Mutating a minibinder against LptC

An exposed β-strand edge poses a particular chemical problem. Its backbone offers hydrogen bonds that almost any extended peptide could satisfy, so a binder must also fit the side chains on either face of the sheet. The target here was the lipopolysaccharide export system protein LptC from Pasteurellaceae, and the binder was a 65-residue miniprotein. All structures and binding outcomes were computed, and none was tested by experiment.

Target sequence: MALSDKIEHYTVNEQTLFTAPLVYLYPTTSNEKEQNPNQNVDFFSTQNWKLSANQARLTKDQILYLEGNVVVQSLTSDSRLQRIETESAVVNLKTQDMTSETQVKIKGKNFSSTGLKLVGNLRQQVATLKEQVKTYYEVSKQ

Starting binder sequence: QLEFDFNYSVRFNFNADDEDGEYPNMEYVPDEDEDLTEEEIEERRKEFEEMKEELKEFIEEKKSQ

Folding the sequences together gives this model.
């Protein structure tokens, strides 16, 4: 599900431009709108990620290009991976693969890391920082 | 708090299956575009595992106080 201040659709190249987008992701694929067995309450029950940026561009192949103040925020309160921040990112909405070619900050509950370039997957909660990796640890509760 | 710096890629896995895993699992990921021999890769892996052992010891000492 996506919300935005402005939506422009370009039929020539089949791209959709979003200004100030908010994009919500689910643990399962969204392209199959299948009803869950019995009660079908899973439709709104577990959004696990919120994506925001200054702009986004969505292609026909469900590739989301995010630019400007990109924030990937966990919606699960006990998630170990809480937040990813960068200036530019690409997200495959079908697989939830994410890449960034710019500086990235990853935040968790007593952990943060920065690096240049990210390759990761939001569904699997795995991230690789490629270069200039600095990692910070805190111990004990605050 | 501890800080570690790496000049090579590091993979973080936040989906670990234990309660002691408040931190992500870390792994050195060799870059295939680098012209490293298997011996050089193994040296980096050993250095990375030694740093992980340092982190583990630091955490255990802080928790025991």
């Amino acid at each position: 599900m996506a919300l935005s201040d402005k939506i422009e659709h370009y039929t020539v190249n089949e791209q959709t431009l979003f200004t100030a987008p908010l994009v919500y992701l689910y643990p399962t694929t969204s392209n199959e709108k299948e009803q869950n067995p019995n009660q079908n309450v899973d439709f709104f029950s577990t959004q696990n990620w919120k994506l925001s940026a200054n702009q986004a561009r969505l292609t026909k192949d469900q590739i989301l290009y995010l630019e400007g103040n990109v924030v990937v925020q966990s919606l699960t309160s006990d998630s170990r991976l809480q937040r990813i921040e960068t200036e530019s990112a690409v997200v495959n909405l079908k697989t939830q693969d994410m890449t960034s070619e710019t500086q990235v900050k990853i935040k968790g509950k007593n952990f943060s890391s920065t690096g240049l370039k990210l390759v990761g997957n939001l569904r699997q909660q795995v991230a690789t920082l490629k270069e200039q990796v600095k990692t910070y640890y805190e111990v004990s509760k605050q | 708090q501890l800080e570690f710096d790496f000049n090579y890629s590091v993979r973080f896995n936040f989906n670990a299956d234990d309660e002691d895993g408040e931190y992500p699992n870390m792994e050195y990921v060799p870059d295939e575009d680098e012209d490293l021999t298997e011996e050089e890769i193994e040296e980096r892996r050993k250095e990375f595992e030694e740093m992980k052992e340092e982190l583990k010891e630091f955490i255990e000492e802080k928790k025991s106080q």

In the starting model, the binder's first strand paired with the target between V133 and Y137, and its second strand paired around target A127 and L129. A long loop passed target R80, while the third strand and the helix lay near target F111, Y137 and V139. Each step mutated the reference, meaning the best design so far. Residues belong to the binder unless marked as the target's.

Predicted binding by the F4→Q variant resembled that of the reference. In the first strand, glutamine kept the backbone pairing with target T135 and the packing against target Y137, and added a hydrogen bond to that tyrosine. An aromatic ring appeared dispensable here, but the starting design remained the reference.

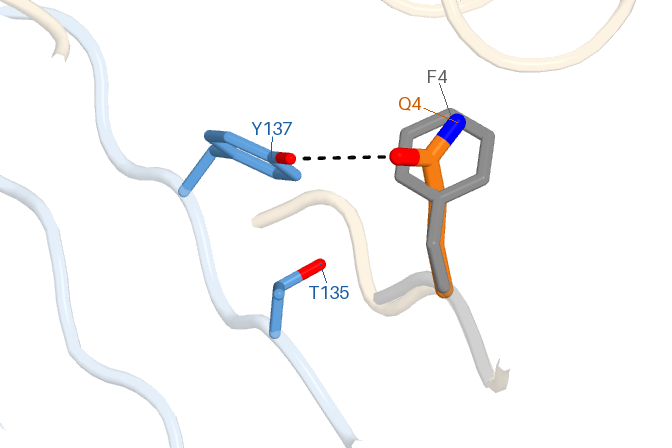
F4→Q beside target T135 and Y137, with the old side chain gray, the new one orange and target residues blue. Only one of the repeated predictions is pictured each time, with dashes for its possible hydrogen bonds; only those that persist from model to model count as bonds in the text.

The set F4→K, F12→R and A16→R was predicted to underperform the reference by a wide margin. The variant could not be placed reliably on the target, so its contacts were unknown. F4 had packed against target Y137, the backbone of loop residue A16 had bonded to target R80, and second-strand F12 had rested on target F111, S113 and L129. Putting a charge into that largely nonpolar patch was a plausible cause, though not an isolated one.

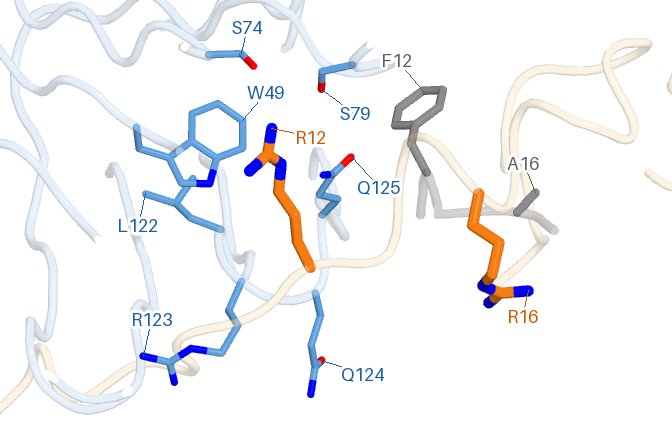
F12→R and A16→R laid onto the earlier design's pose, near target W49, R123, Q124 and Q125.

Adding E3→D, Y23→W and P24→I was expected to weaken binding. D3 still touched target Y136, and I24 in the third strand kept target F111 while reaching target Y137. In the loop, Y23 had packed against target N110 and Y137 and hydrogen-bonded to the backbone of target E138, whereas tryptophan only grazed target R80. The larger ring, lacking a hydroxyl, may have fitted that niche poorly.

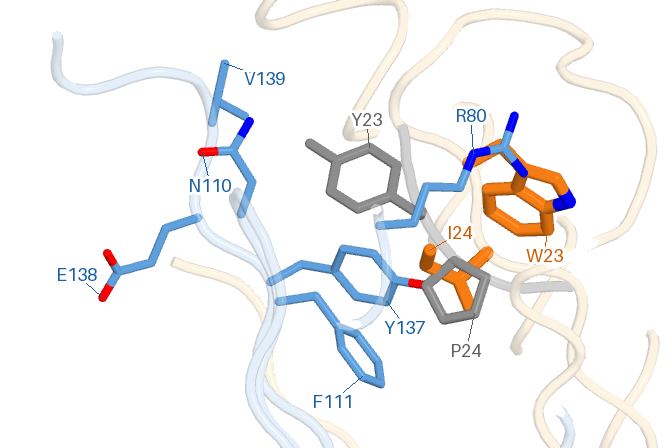
Y23→W and P24→I with target R80, N110, F111, Y137 and E138.

The R11→I change seemed to hurt modeled binding. This second-strand side chain traded packing on target V126 for packing on target T128. Isoleucine generally suits strands, but a long, flexible, polar side chain may have suited this position better. The contacts alone did not settle why.

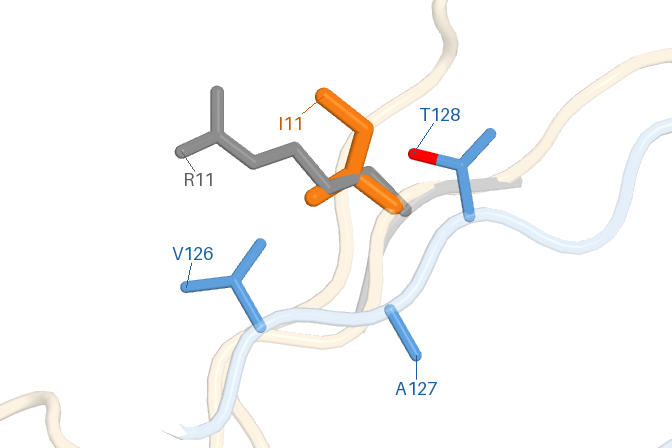
R11→I opposite target V126, A127 and T128.

Predicted binding after E22→P was about the same. The loop glutamate had only brushed target N110. Proline packed on target K109, while the backbone bond from A16 to target R80 disappeared. The loop apparently exchanged one contact for another, and the mutation was not kept.

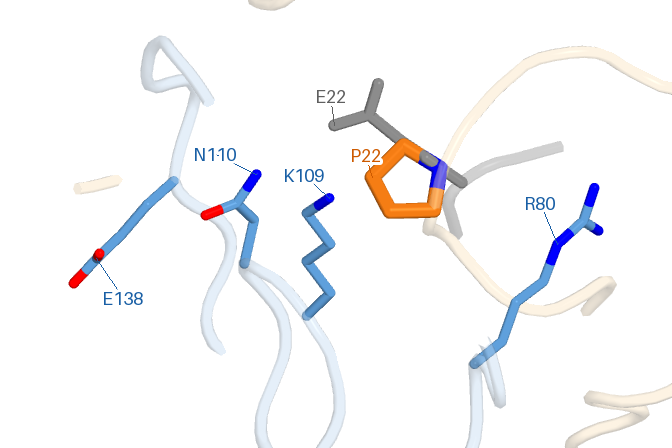
E22→P near target R80, K109, N110 and E138.

Binding was computed for E3→I, D5→V and E22→Y, which together hurt it. In the first strand, I3 and V5 still lay against target Y136 and K134, and Y22 was as marginal to target N110 as glutamate had been. The contacts offered no clear explanation, although removing acidic groups, including the one beside that lysine, may have cost electrostatic attraction.

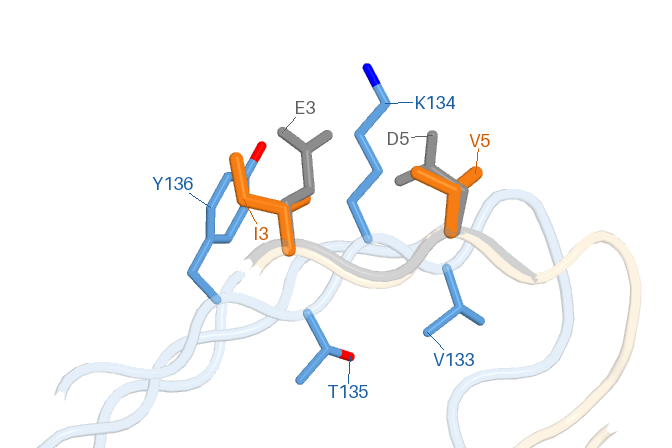
E3→I and D5→V across from target V133, K134, T135 and Y136.

Predicted binding by the Q1→G variant surpassed that of the reference. At the N-terminus, glutamine had packed on target E138, and glycine instead made a backbone hydrogen bond to it. Removing the side chain may have let the chain end settle closer. F12 also reached target T135, but that had happened in neutral steps too. This variant became the reference.

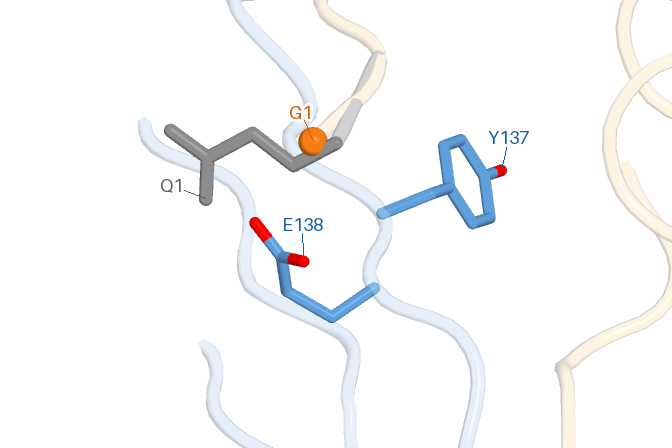
Q1→G beside target Y137 and E138.

The loop mutations A16→S, D18→Q and D31→E were predicted to underperform the reference. S16 kept the backbone bond to target R80, Q18 added another, and E31 formed a salt bridge with target K130, which aspartate had scarcely reached. Elsewhere, G1 lost its bond to target E138, F4 left target Y137 and F12 left target T135. The new polar contacts, and new helix packing on target Y137, apparently did not compensate.

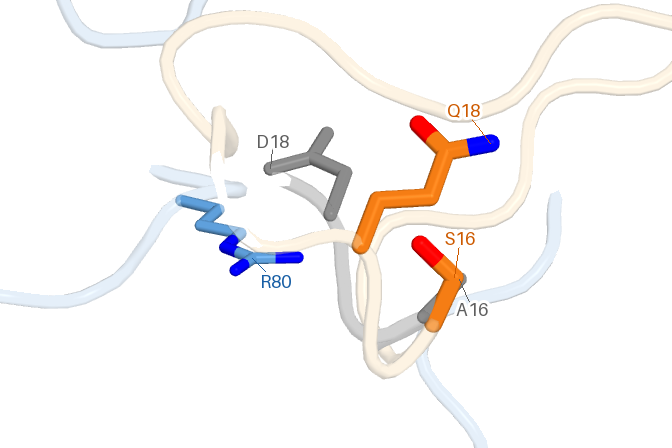
A16→S and D18→Q around target R80.

Adding F14→L, D18→Y and E22→D was expected to make binding much weaker. Just past the second strand, F14 had filled a pocket formed by target R80, L81, I106, F111 and Q125. Leucine kept its backbone pairing with target Q125 but shifted toward target W49, V126 and A127. Y18 packed on target R80, and D22 bonded to target Y137 in place of target N110. The vacated pocket was a likely cost, though the mutations were not separated.

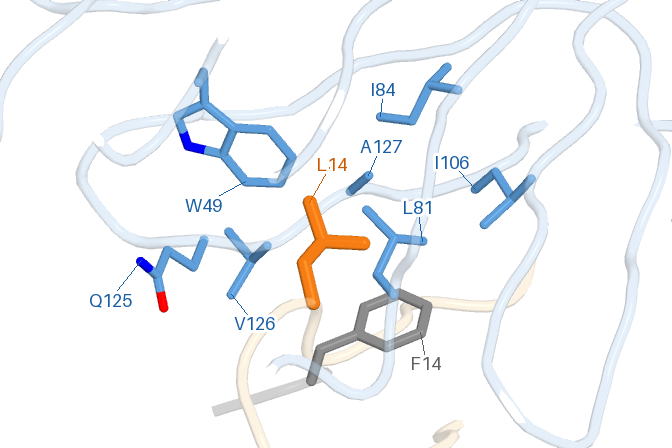
F14→L among target W49, L81, I106, Q125, V126 and A127.

The combined E3→H, F4→Q and F58→W change seemed to help predicted binding. H3 stayed on target Y136, and Q4 held target T135 through backbone bonding while giving up packing on target Y137. On the helix, F58 had touched only target V139, whereas the broader tryptophan ring spanned target Y137, E138 and V139. L2 also gained packing on target Y137, though G1 lost its bond to target E138. F4→Q alone had been neutral, which pointed toward the other mutations or the combination. All three entered the reference.

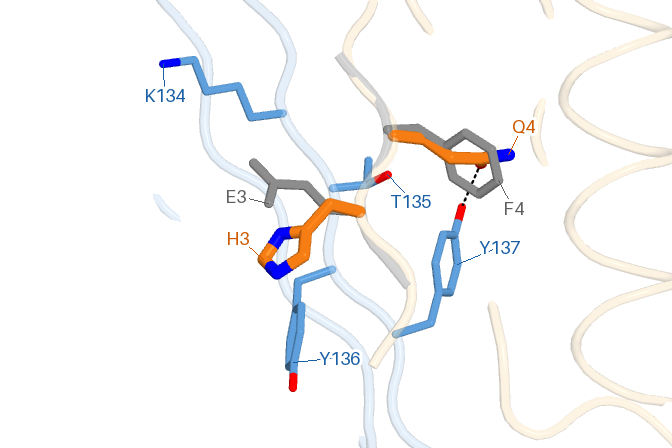
F4→Q and E3→H along target K134, T135, Y136 and Y137.

Modeled binding after D20→S was essentially unchanged. Neither residue at this loop position made lasting contact with the target. D17 gained a salt bridge with target R80, while E22 lost its hydrogen bonds to target N110 and S140. These shifts may have offset each other, and D20 stayed.

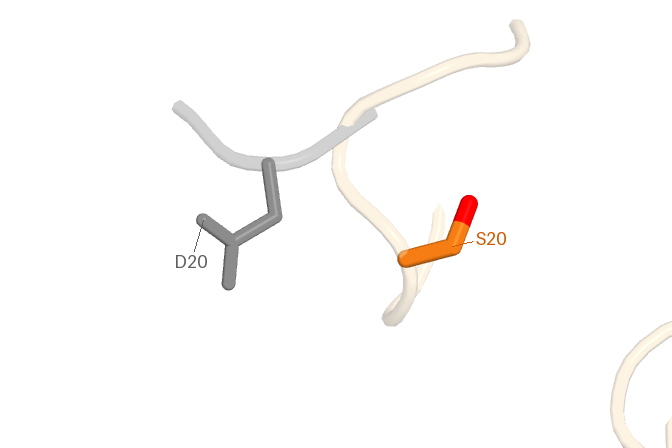
D20→S with the old binder laid onto the new pose and no target residue close enough to draw.

Binding was evaluated for D17→P, which neither helped nor hurt in the prediction. Both aspartate and proline stayed clear of the target. The loop seemed to tolerate a stiffer backbone and the loss of a charge, and the reference was left as it was.

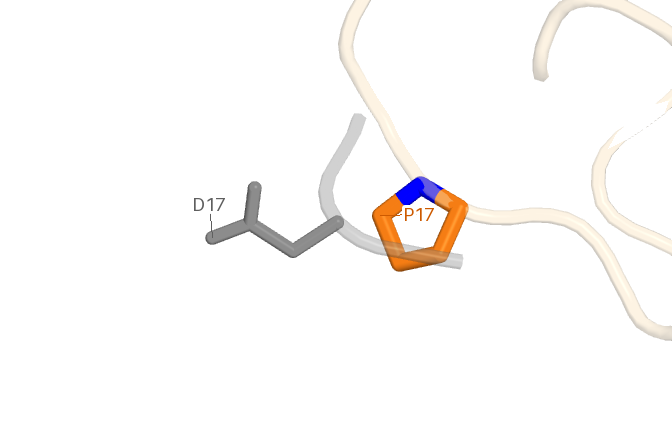
D17→P, with no target residue close enough to draw.

Predicted binding by the variant carrying D5→E, A16→E and E19→D resembled that of the reference. E5 still lay against target K134, keeping an acid beside the lysine. E16 lost alanine's faint contact with target R80, and position 19 remained at that arginine's fringe. Hydrogen bonds came and went elsewhere, and none of these mutations was kept.

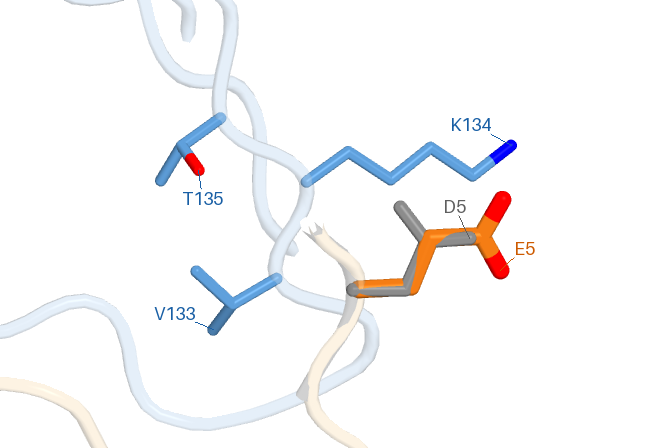
D5→E facing target V133, K134 and T135.

The set Q4→F, R11→K and L55→F was predicted to underperform the reference. F4 paired with and packed on target T135, K11 rested on target V126, which arginine now only skimmed, and F55 on the helix touched target Y137 as leucine had. However, L2 lost packing on target Y137, F6 on target V133 and F12 on target T135. The added rings may have crowded their neighbors now that W58 was present.

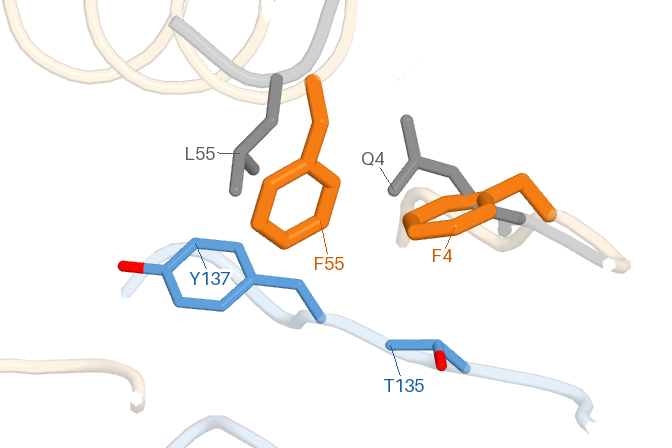
Q4→F and L55→F near target T135 and Y137.

Adding S9→P, V10→I and D17→P was expected to tighten binding. In the loop between the first two strands, P9 kept packing on target K130 but gave up serine's backbone hydrogen bond to it. I10 retained the pairing with target L129 and brought a slightly larger nonpolar side chain to target V133, and P17 now lay against target R80. A stiffer turn or fuller packing could have accounted for the gain, since D17→P alone had been neutral. All three were carried into the reference.

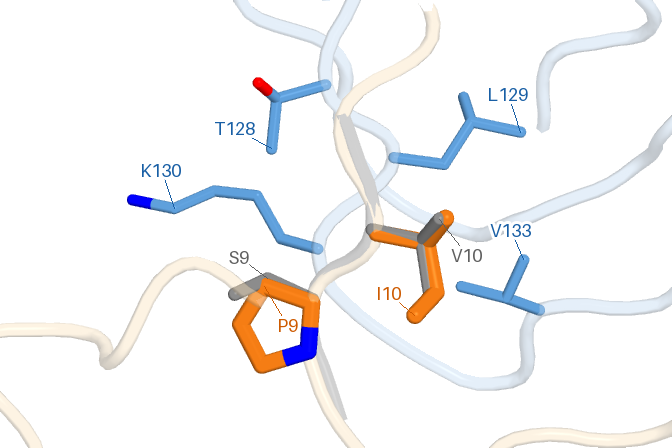
V10→I and S9→P against target T128, L129, K130 and V133.

The combined L2→N, D5→A and Y8→W change seemed to hurt computed binding. First-strand N2 kept the backbone pairing with target Y137 but lost leucine's packing on it. A5 could not make the salt bridge that D5 had by then formed with target K134. Loop residue W8 stayed as peripheral as tyrosine had been, and W58 slipped off target E138. Either the lost packing or the lost charge could have mattered.

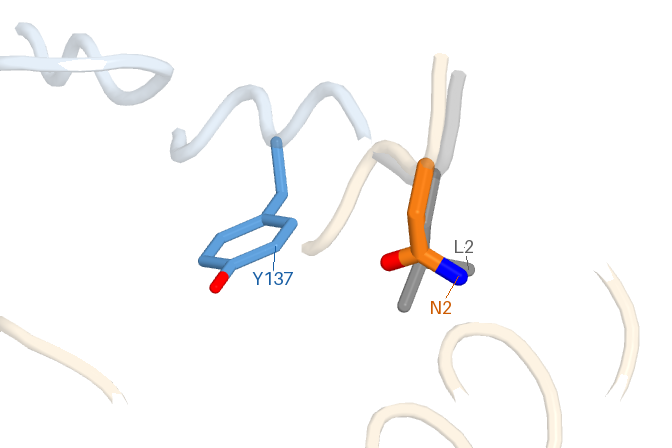
L2→N beside target Y137.

Predicted binding after F6→K, R11→Y and M26→I was much weaker. First-strand F6 had covered target V133 and T135, and lysine kept only the backbone pairing. Y11 packed on target V126, but the shorter I26 in the third strand hardly reached target Y137, where methionine had rested. F12 also lost target S113 and T135, and L2 lost its packing on target Y137. Together, the mutations appeared to loosen the nonpolar layer over the target's strand.

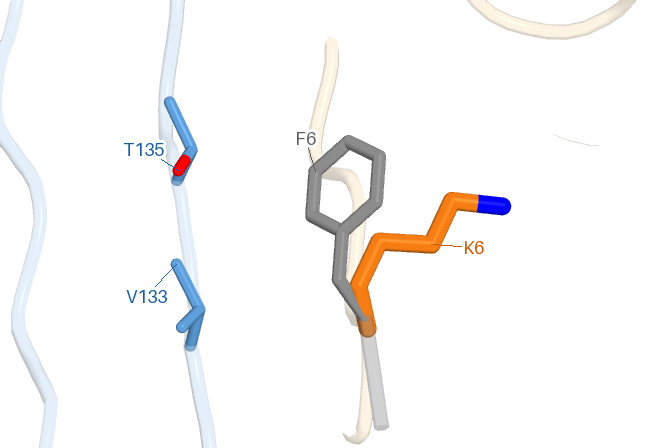
F6→K next to target V133 and T135.

Binding was computed for P9→Y, which hurt it severely. Tyrosine packed on target K130 just as proline had, and other contacts were gained, so the contacts did not explain the drop. Since serine had been tolerated earlier, this turn may have needed a compact residue, with proline's backbone restraint a possible further advantage.

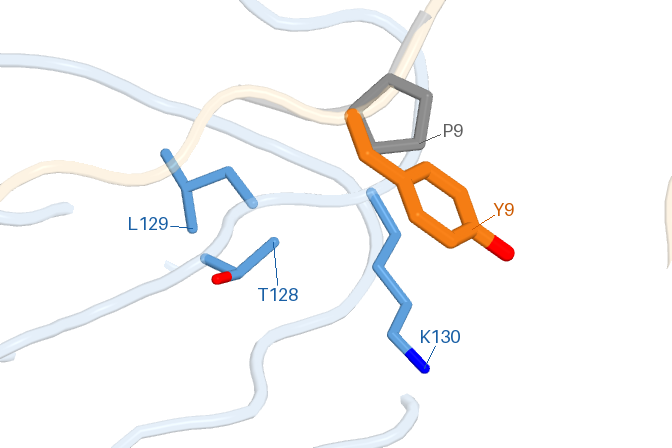
P9→Y beside target T128, L129 and K130.

Predicted binding by the variant carrying F6→V, F14→V and W58→M trailed far behind that of the reference. V6 and V14 kept their backbone pairing, but V6 no longer packed on target V133 or T135, and V14 lost target R80, I106 and F111. On the helix, M58 made no lasting contact where tryptophan had spanned target Y137 to V139. Shrinking all three aromatics probably left too little surface buried, although their individual shares were unknown.

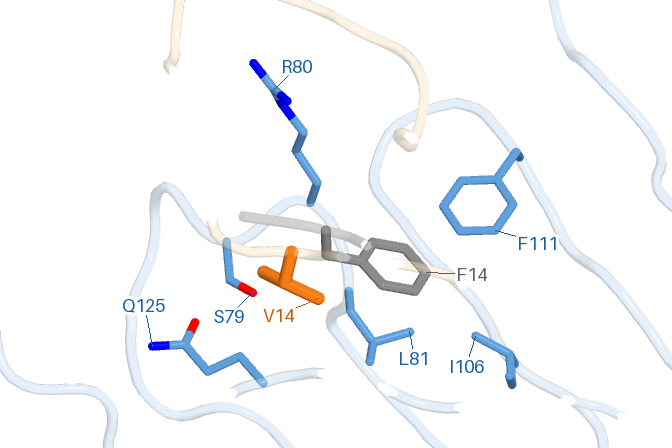
F14→V among target R80, L81, I106, F111 and Q125.

The best design overall carried Q1→G, E3→H, F4→Q, S9→P, V10→I, D17→P and F58→W. It was predicted to bind far better than the starting design, with a confidently modeled interface.

Final binder sequence: GLHQDFNYPIRFNFNAPDEDGEYPNMEYVPDEDEDLTEEEIEERRKEFEEMKEELKEWIEEKKSQ

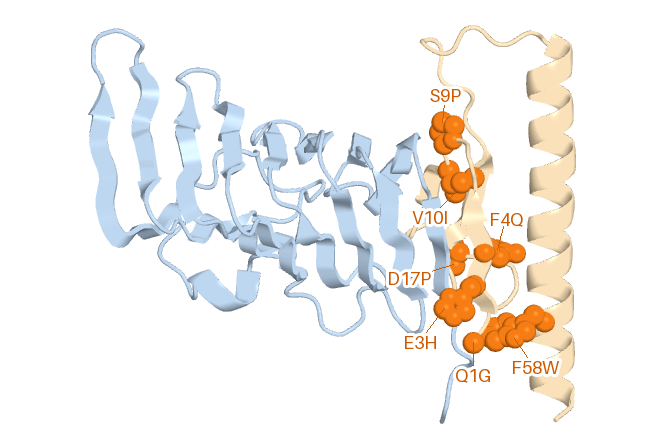
The whole final complex, with the target pale blue, the binder pale orange and side chains that differ from the start as orange spheres.

The predictions favored a binder that paired its backbone with the target at positions 2, 4, 6, 10, 12 and 14 and covered the adjoining surface with large nonpolar side chains. F6 lay over target V133 and T135, I10 on target V133, F12 over target F111 and L129, and F14 in the pocket by target L81 and I106. Around target Y137 they favored L2, Y23, M26, L55 and W58, with glutamine sufficient at position 4. An acid at position 5 suited target K134, and D31 paired with target K130. Most of these preferences were inferred from contacts and grouped mutations. Single mutations directly supported glycine over glutamine at position 1, arginine over isoleucine at 11 and proline over tyrosine at 9.

The predictions argued against charged or smaller replacements for the interface aromatics, against bulk at position 9, and against trading sheet packing for extra polar contacts in the loops. Loop positions 17, 20 and 22 each accepted a single substitution with little predicted effect. Backbone pairing survived in several of the poorest variants, so the modeled site also needed side chains that filled the surface beside it.